# Minibinder substitutions against an actinomycete DNA lyase

The target was a DNA-(apurinic or apyrimidinic site) lyase from Actinomycetes, a type of repair enzyme that cuts DNA where a base is missing. The site was a mostly helical surface with leucines set among charged side chains.

Target sequence: MPEGHTLHRLAGELTLVFGGREVEASSPQGRFAESAALIDGQVLVGAEAWGKHLFVGFPDERFVHIHLGLYGGLEVVAGVPEVPVPRGQVRLRLVAAPAGGSAAFSYADLRGATTCELLTRAERDLVVLRSGPDPLRADADPGLAWERIRRSRAPIGSLLMDQSVLAGVGNVYRAEVLFRHRIDPYRPGNTLRIGQWRAMWDDLVVLMREGVRTGRIDTVRPEHTPEAMGRPPRRDDHGGEVYVYRRNGMPCHVCGRSVRTAELQGRNLFWCSQCQRRYRSRALQ

Starting minibinder, 86 residues: SFVAELQRLLAKGSKKAYAELVEAFRRGIKESDDNLPHVIFAAEEAIKSNKKTGVASKKDLKAIKALLAEAKTKLAEVRRRRKAAQ

Structure prediction before any mutation:
């Protein structure tokens, strides 16, 4: 599932492979054809992410704005002798021809994205204005998220998924950061202390930077790795080693109690009820 | 930047922040047509947030609503002119 680490990793790959190079742009499926024609033959300046939004920069302050949704993917392939025939529903294809003495092509194929559109700077900036701070951006201000959290009666489990509050955190990082900090996911945001928020933010920065580096979401502390616990490694294809995400019915790595699941606002919530004890408001005497 | 200023003021949501939003919207509308969608979004967000908090002065809320209407009208004119010129 694409969370902000995936988009930042893709932005880095696009910049490394295509940055400063002229690209051929096309829409094999056809739905982006007019926009692709406008950037075809132009220099790809670079790419950056904000939350789950990817912006691929072109001259004259134009940006290809991509949002993968739950099922979208962007494949980046460098160093091939020829570009393969497009397969499936490719919304956008970028191709860089060999440079210097190299005979190698590079290409990127976008499939299944919920958004692929050409924006002006002002339109890009509107997407940013709608977004909360992103833990992976150097310019992020966690205080902006705090102001929203401290005033909200909504559960912290809902607030961490709200991209206008906190950008780039999806269901895995939400579940894992709440577990790691022993916070009840149903706890209202306005009952949190600023120290708890700061600790979660700092932890998200570390976890998500590691996610960018590895392409996996690994959240277990050193003492809870398979090696450290003498347990088998995770066998499913849901990524790295985690405490609670999609581990419902399995023993908590810390306390052994069965991991819980429930639906919260249309998404599955995962937590350990012993490690993340139910918050009890003093105002509810 | 203008976007960063708007983000900070919307997050702050204090009585003073609403007064500062009025001035930011006036400046933004004057400085560039590109700011108009940002003013519209932020004004709508400020009005929505104030329905929950009630912290804005009546004067500032009235000004924000007027600036929202002004920005919407101007953006429609800008879009009409750009389409006619193509």
């Amino acid at each position: 599932m694409p969370e902000g680490h995936t988009l930042h990793r893709l932005a880095g790959e696009l910049t490394l492979v295509f940055g400063g190079r002229e690209v051929e742009a096309s829409s094999p499926q056809g739905r982006f054809a007019e926009s692709a024609a406008l950037i075809d033959g132009q220099v790809l300046v670079g790419a950056e992410a904000w939350g789950k939004h990817l912006f691929v920069g072109f001259p004259d302050e134009r940006f290809v704005h991509i949002h993968l949704g739950l099922y979208g993917g962007l494949e980046v392939v460098a160093g091939v002798p020829e570009v393969p025939v497009p397969r499936g529903q490719v919304r956008l294809r970028l191709v860089a021809a060999p440079a210097g003495g190299s005979a190698a092509f590079s290409y990127a194929d976008l499939r299944g994205a919920t958004t692929c559109e050409l924006l002006t700077r002002a339109e890009r900036d509107l997407v940013v204005l709608r977004s909360g701070p992103d833990p992976l951006r150097a310019d992020a201000d966690p205080g902006l998220a705090w102001e929203r959290i401290r005033r909200s009666r909504a559960p912290i489990g809902s607030l961490l998924m709200d991209q206008s509050v906190l950008a780039g955190v999806g269901n895995v990082y939400r579940a894992e950061v709440l577990f790691r900090h022993r916070i009840d996911p149903y706890r209202p945001g306005n009952t949190l202390r600023i120290g708890q928020w700061r600790a979660m933010w700092d932890d998200l920065v570390v976890l998500m930077r590691e996610g960018v580096r590895t392409g996996r979401i690994d959240t277990v502390r050193p003492e809870h790795t398979p090696e450290a616990m003498g347990r088998p490694p995770r066998r499913d294809d849901h990524g790295g080693e985690v405490y609670v995400y999609r581990r419902n019915g399995m023993p908590c790595h810390v306390c052994g109690r069965s991991v819980r699941t429930a639906e919260l606002q249309g998404r599955n919530l995962f937590w350990c009820s012993q490690c993340q004890r139910r918050y009890r408001s003093r105002a509810l005497q | 930047s203008f976007v960063a200023e708007l983000q900070r003021l919307l997050a702050k949501g204090s009585k003073k922040a609403y007064a500062e939003l009025v001035e930011a919207f006036r400046r933004g509308i004057k400085e560039s047509d590109d700011n108009l969608p940002h003013v519209i979004f932020a004004a709508e967000e400020a009005i929505k947030s104030n329905k929950k908090t009630g912290v804005a002065s009546k004067k500032d809320l009235k000004a924000i609503k007027a600036l929202l209407a002004e920005a919407k009208t101007k953006l429609a004119e800008v879009r009409r002119r750009r389409k006619a010129a193509q």

Every structure and outcome described here was computed, and none rests on a binding measurement.

In the starting model, the binder's first helix placed Val3, Leu6 and Gln7 against target Leu129, and Ala11 against target Leu144. Its third helix set Asp34, His38 and Phe41 along the target helix that runs through Ala122 to Arg130. Each design was compared with the running best, initially this starting sequence, and every substitution was in the binder.

## Leu6 to Lys

Replacing Leu6 with Lys in the first helix made predicted affinity much lower. The leucine had rested against target Leu129, whereas the variant could not be placed reliably. A charged side chain probably suited this nonpolar contact poorly.

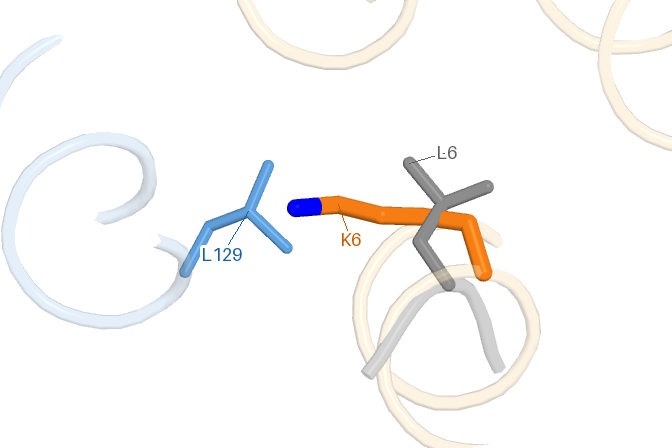
Leu6 to Lys, overlaid on the earlier pose, with the old side chain in gray, the new one in orange and target Leu129 in blue. Only one of the repeated predictions is pictured each time, with dashes for its possible hydrogen bonds; only those that persist from model to model count as bonds in the text.

## Gln7 to Leu and Phe41 to Leu

Changing both Gln7 and Phe41 to Leu was strongly disfavored by the calculation. Gln7 had hydrogen-bonded to the backbone of target Val128 and Ser131, while Phe41 had covered target Leu126, Leu129 and Arg130. No dependable arrangement remained. Leucine offers neither an amide nor an aromatic ring, and either loss could have been responsible.

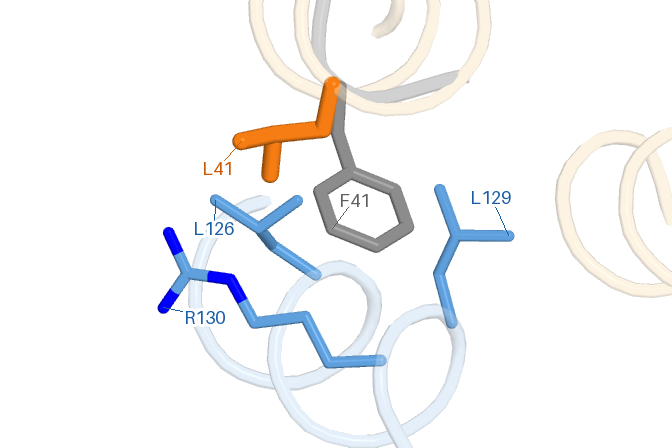
Phe41 to Leu, overlaid on the earlier pose beside target Leu126, Leu129 and Arg130.

## Arg8 to Lys and Phe41 to Leu

With Arg8 changed to Lys and Phe41 to Leu, the modelled interface deteriorated sharply. Arg8 had only grazed target Leu144, while Phe41 had lain across the target's Leu126 and Leu129, and the variant's position was uncertain. The recurrence of Leu41 cast suspicion on the missing ring, although neither design isolated it.

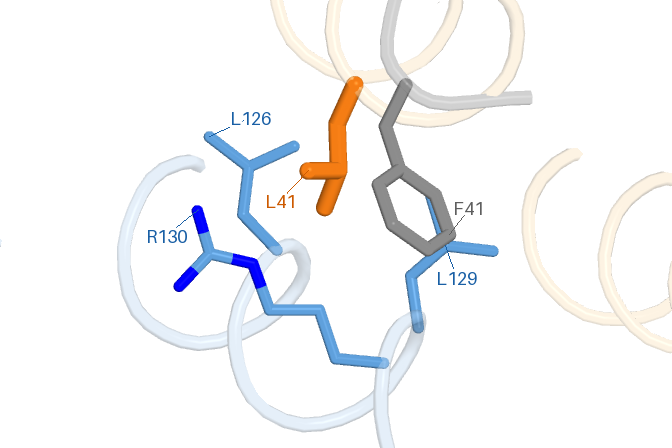
Phe41 to Leu, with target Leu126, Leu129 and Arg130.

## Ala11 to Gly and Asp34 to Pro

The pairing of Ala11 to Gly with Asp34 to Pro was predicted to be very harmful. Ala11 had touched target Leu144 and hydrogen-bonded through its backbone to target Arg151, and Asp34 had met target Ala122. No convincing complex emerged. Glycine and proline can both unsettle helices, so either may have disturbed these contacts.

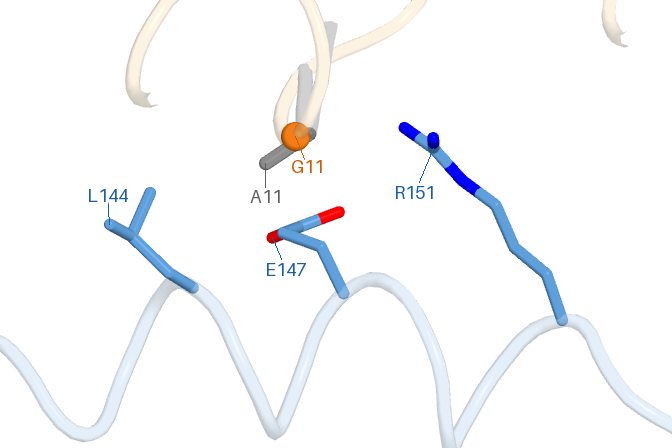
Ala11 to Gly, with target Leu144, Glu147 and Arg151.

## His38 to Trp

Predicted affinity was far lower when His38 became Trp. From the third helix, the histidine had hydrogen-bonded to the backbone of target Ala122 and nestled among target Asp125, Leu126 and Leu129. The variant had no well-defined placement, perhaps because the larger ring could not fit while preserving that bond.

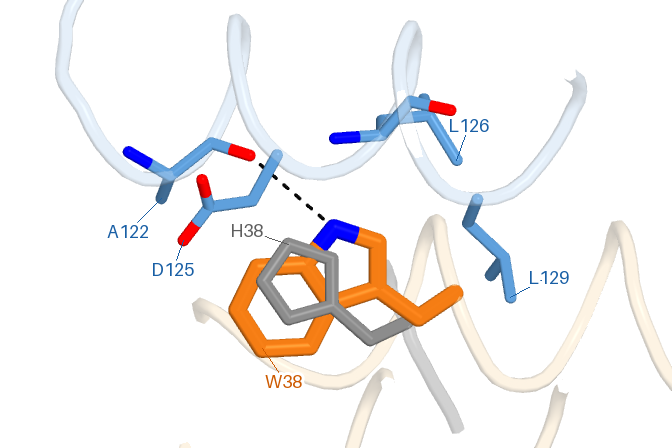
His38 to Trp, with target Ala122, Asp125, Leu126 and Leu129.

## Leu10 to Tyr and Ala11 to His

Substituting Tyr for Leu10 and His for Ala11 was heavily disfavored in the prediction. Leu10 had merely brushed target Arg151, and Ala11 had sat against target Leu144. The new contacts could not be assigned with confidence. Adjacent rings may have crowded a spot where the first helix approached the target closely.

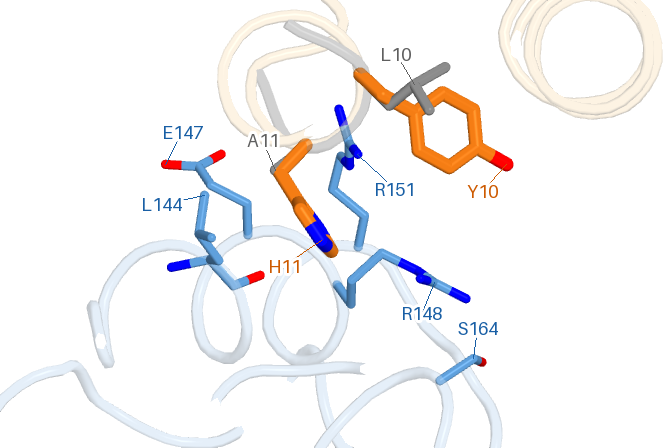
Leu10 to Tyr and Ala11 to His, overlaid on the earlier pose near target Leu144, Glu147, Arg148, Arg151 and Ser164.

## Phe41 to Ala

On its own, Phe41 to Ala caused the modelled interface to deteriorate severely. Without the ring that had spanned target Leu126, Leu129 and Arg130, the binder found no reliable seat. This suggested that the patch needed far more nonpolar surface than a methyl group provides. The starting sequence was still the running best.

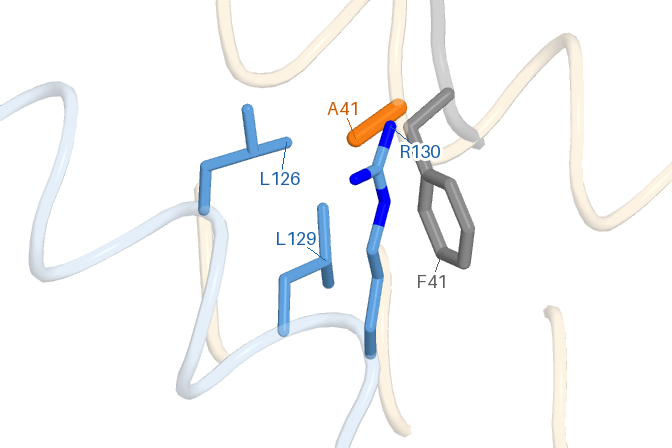
Phe41 to Ala, with target Leu126, Leu129 and Arg130.

## Glu23 to Lys and Arg79 to Lys

Putting Lys in place of both Glu23 and Arg79 gave higher predicted affinity, and both substitutions were carried forward. These positions, in the second and fourth helices, made no consistent contact with the target before or after. The contacts therefore did not explain the gain.

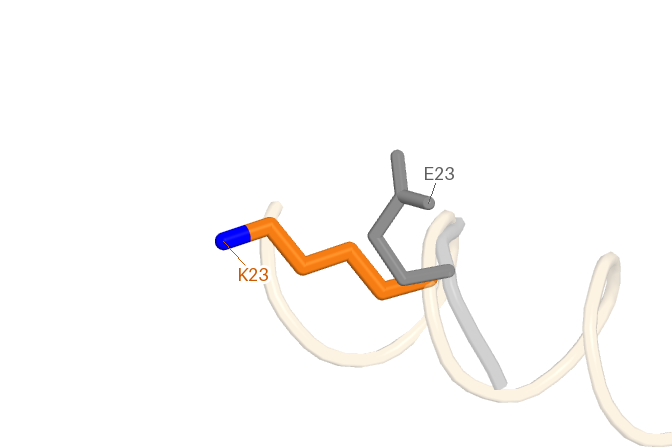
Glu23 to Lys, with no target residue near enough to be drawn.

## Gln7 to Met

Exchanging Gln7 for Met was predicted to be highly harmful. Glutamine had touched target Leu129 and bonded to the backbone of target Val128 and Ser131, but the variant could not be positioned with any certainty. Methionine has similar reach without the amide, which pointed to a need for hydrogen bonding, consistent with the earlier Leu7 design.

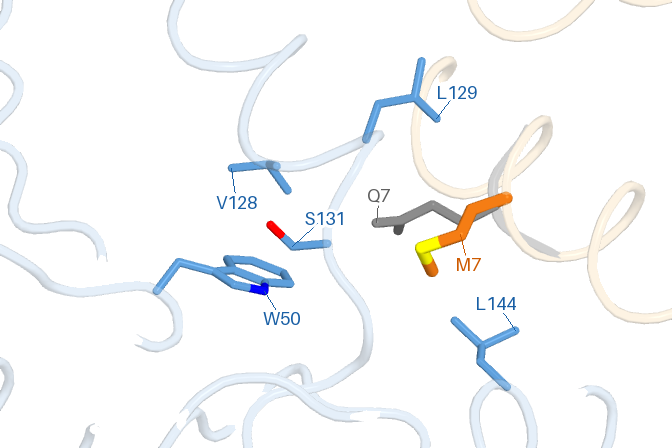
Gln7 to Met, overlaid on the earlier pose among target Trp50, Val128, Leu129, Ser131 and Leu144.

## Ser49 to Arg

When Ser49 became Arg, the modelled interface improved, and this design became the running best. The serine, in the third helix, had made no lasting target contact, whereas arginine lay against target Arg148. This brought positive charges close together, but arginines can stack, and the added packing may have outweighed the repulsion.

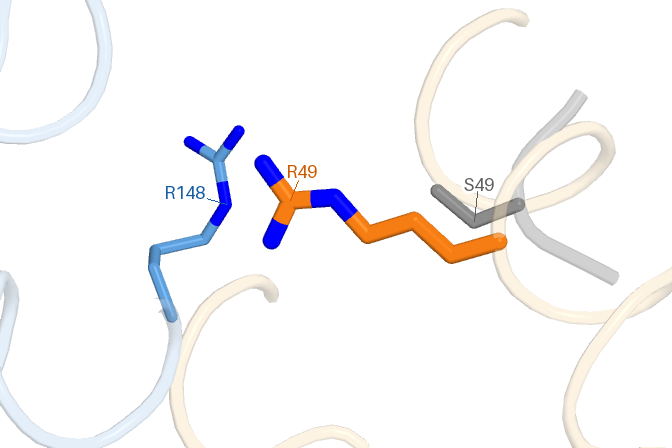
Ser49 to Arg, with target Arg148.

## Pro37 to Ile and Phe41 to Tyr

Together, Pro37 to Ile and Phe41 to Tyr were favored by the calculation, and both joined the running best. Proline had scarcely reached target Leu126, while isoleucine fitted against target Ala122, Glu123 and Leu126. Tyrosine kept the ring's contacts with target Leu126, Leu129 and Arg130, and binder His38 regained its packing against target Ala122. Fuller coverage or a more regular third helix could have helped, although this design did not separate the substitutions.

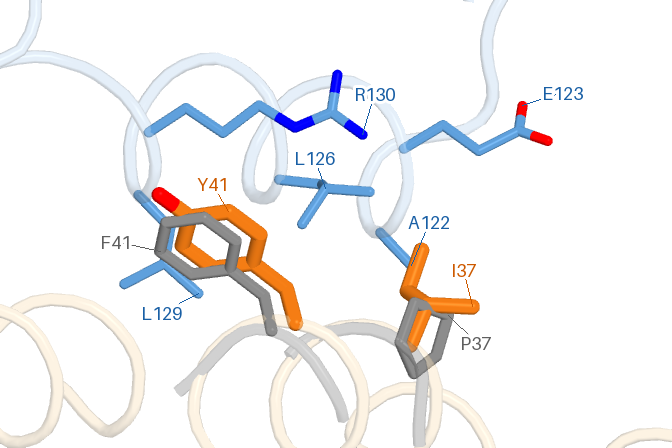
Pro37 to Ile and Phe41 to Tyr, with target Ala122, Glu123, Leu126, Leu129 and Arg130.

## Arg8 to His and Tyr41 to Arg

A design combining Arg8 to His with Tyr41 to Arg had much lower predicted affinity. In the running best, Arg8 leaned on target Leu144 and Tyr41 covered target Leu126, Leu129 and Arg130. The variant yielded no trustworthy complex. Trading the aromatic ring for a positive charge on that patch was a plausible cause, though His8 may have contributed.

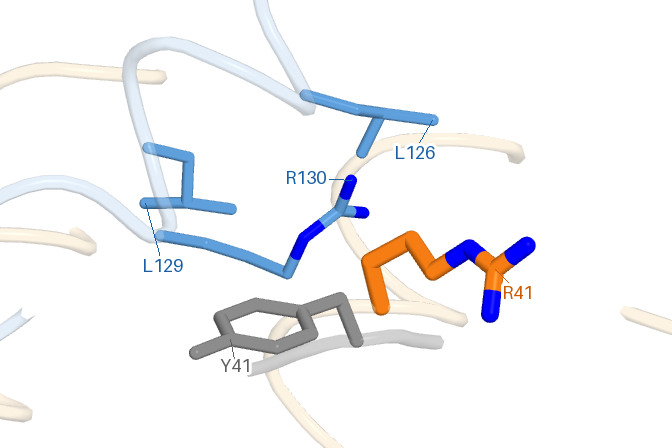
Tyr41 to Arg, with target Leu126, Leu129 and Arg130.

## Asp34 to Ile and Ile37 to Leu

After Asp34 was changed to Ile and Ile37 to Leu, the modelled interface deteriorated greatly. Ile34 still met target Ala122, and Leu37 retained target Ala122 and Glu123 but lost Leu126. Binder Val3 also lost touch with target Asp125. Leucine's different branching may have fitted less well, or removing the aspartate may have mattered in a way the contacts did not reveal.

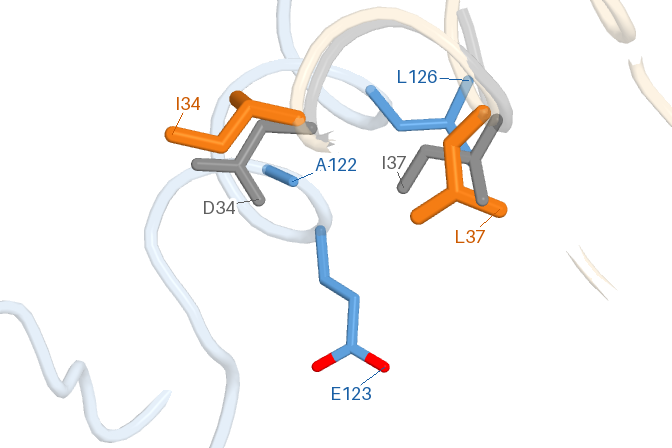
Asp34 to Ile and Ile37 to Leu, with target Ala122, Glu123 and Leu126.

## Lys12 to Met and Tyr41 to Phe

Lys12 to Met alongside Tyr41 to Phe was predicted to be harmless but brought no clear gain, so neither was kept. Met12 preserved the bond from its backbone to target Arg151 and added contact with target Glu147, while Phe41 covered the same residues as tyrosine. Elsewhere, binder Val3 lost target Asp125, and binder Gln7 lost its bond to target Ser131. The tyrosine hydroxyl appeared dispensable, although opposing effects could have cancelled.

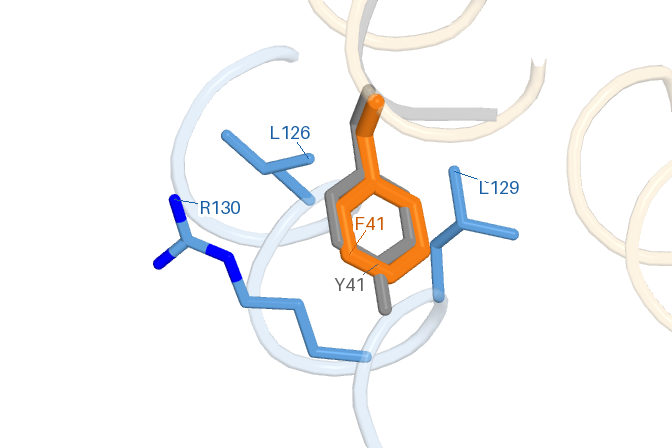
Tyr41 to Phe, with target Leu126, Leu129 and Arg130.

## Arg49 to Met

Replacing Arg49 with Met left predicted affinity about the same, and the running best kept arginine. Methionine gave up the contact with target Arg148 but also removed the nearby like charge, so the effects may have balanced. Both residues favor helices more than serine does, which offered another possible reason for the earlier gain here.

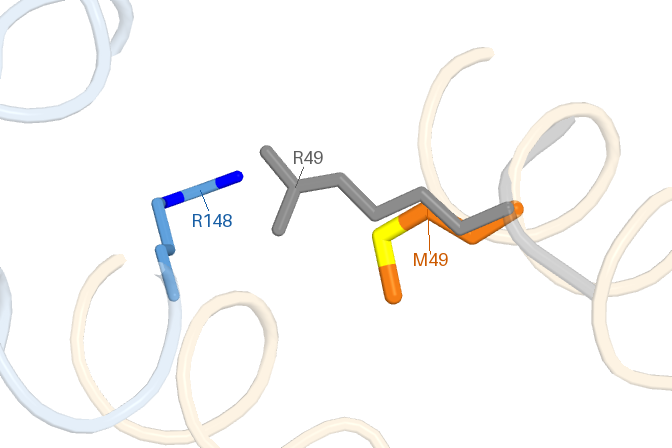
Arg49 to Met, with target Arg148.

## The overall best and what the target wanted

The best design carried Glu23 to Lys, Pro37 to Ile, Phe41 to Tyr, Ser49 to Arg and Arg79 to Lys. Its predicted affinity was far higher than that of the start, and its interface was modelled with confidence.

Final sequence: SFVAELQRLLAKGSKKAYAELVKAFRRGIKESDDNLIHVIYAAEEAIKRNKKTGVASKKDLKAIKALLAEAKTKLAEVKRRRKAAQ

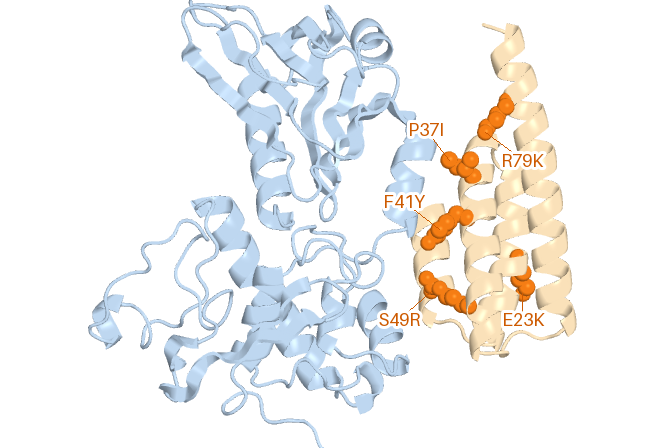
The whole final complex, with the target in pale blue, the binder in pale orange and side chains that differ from the start as orange spheres.

The predictions favored a binder whose first and third helices enclosed target Leu126 and Leu129. That meant nonpolar side chains at binder positions 3, 6 and 37, here Val, Leu and Ile, though Val3 was never varied and Ile37 was never tested alone. Binder position 41 called for an aromatic ring, either Phe or Tyr. Binder Gln7 and His38 combined packing with hydrogen bonds to the target backbone. Near target Leu144 and Arg148, the favored designs kept a small Ala at binder position 11 and accepted Arg or Met at 49.

The calculations argued against a positive charge at binder position 6, losing the amide at 7, a bulkier ring at 38 and removing the ring at 41. Designs with Gly or His at 11, Pro or Ile at 34, or Leu at 37 were also disfavored, but each carried a second substitution, so those cautions were less certain.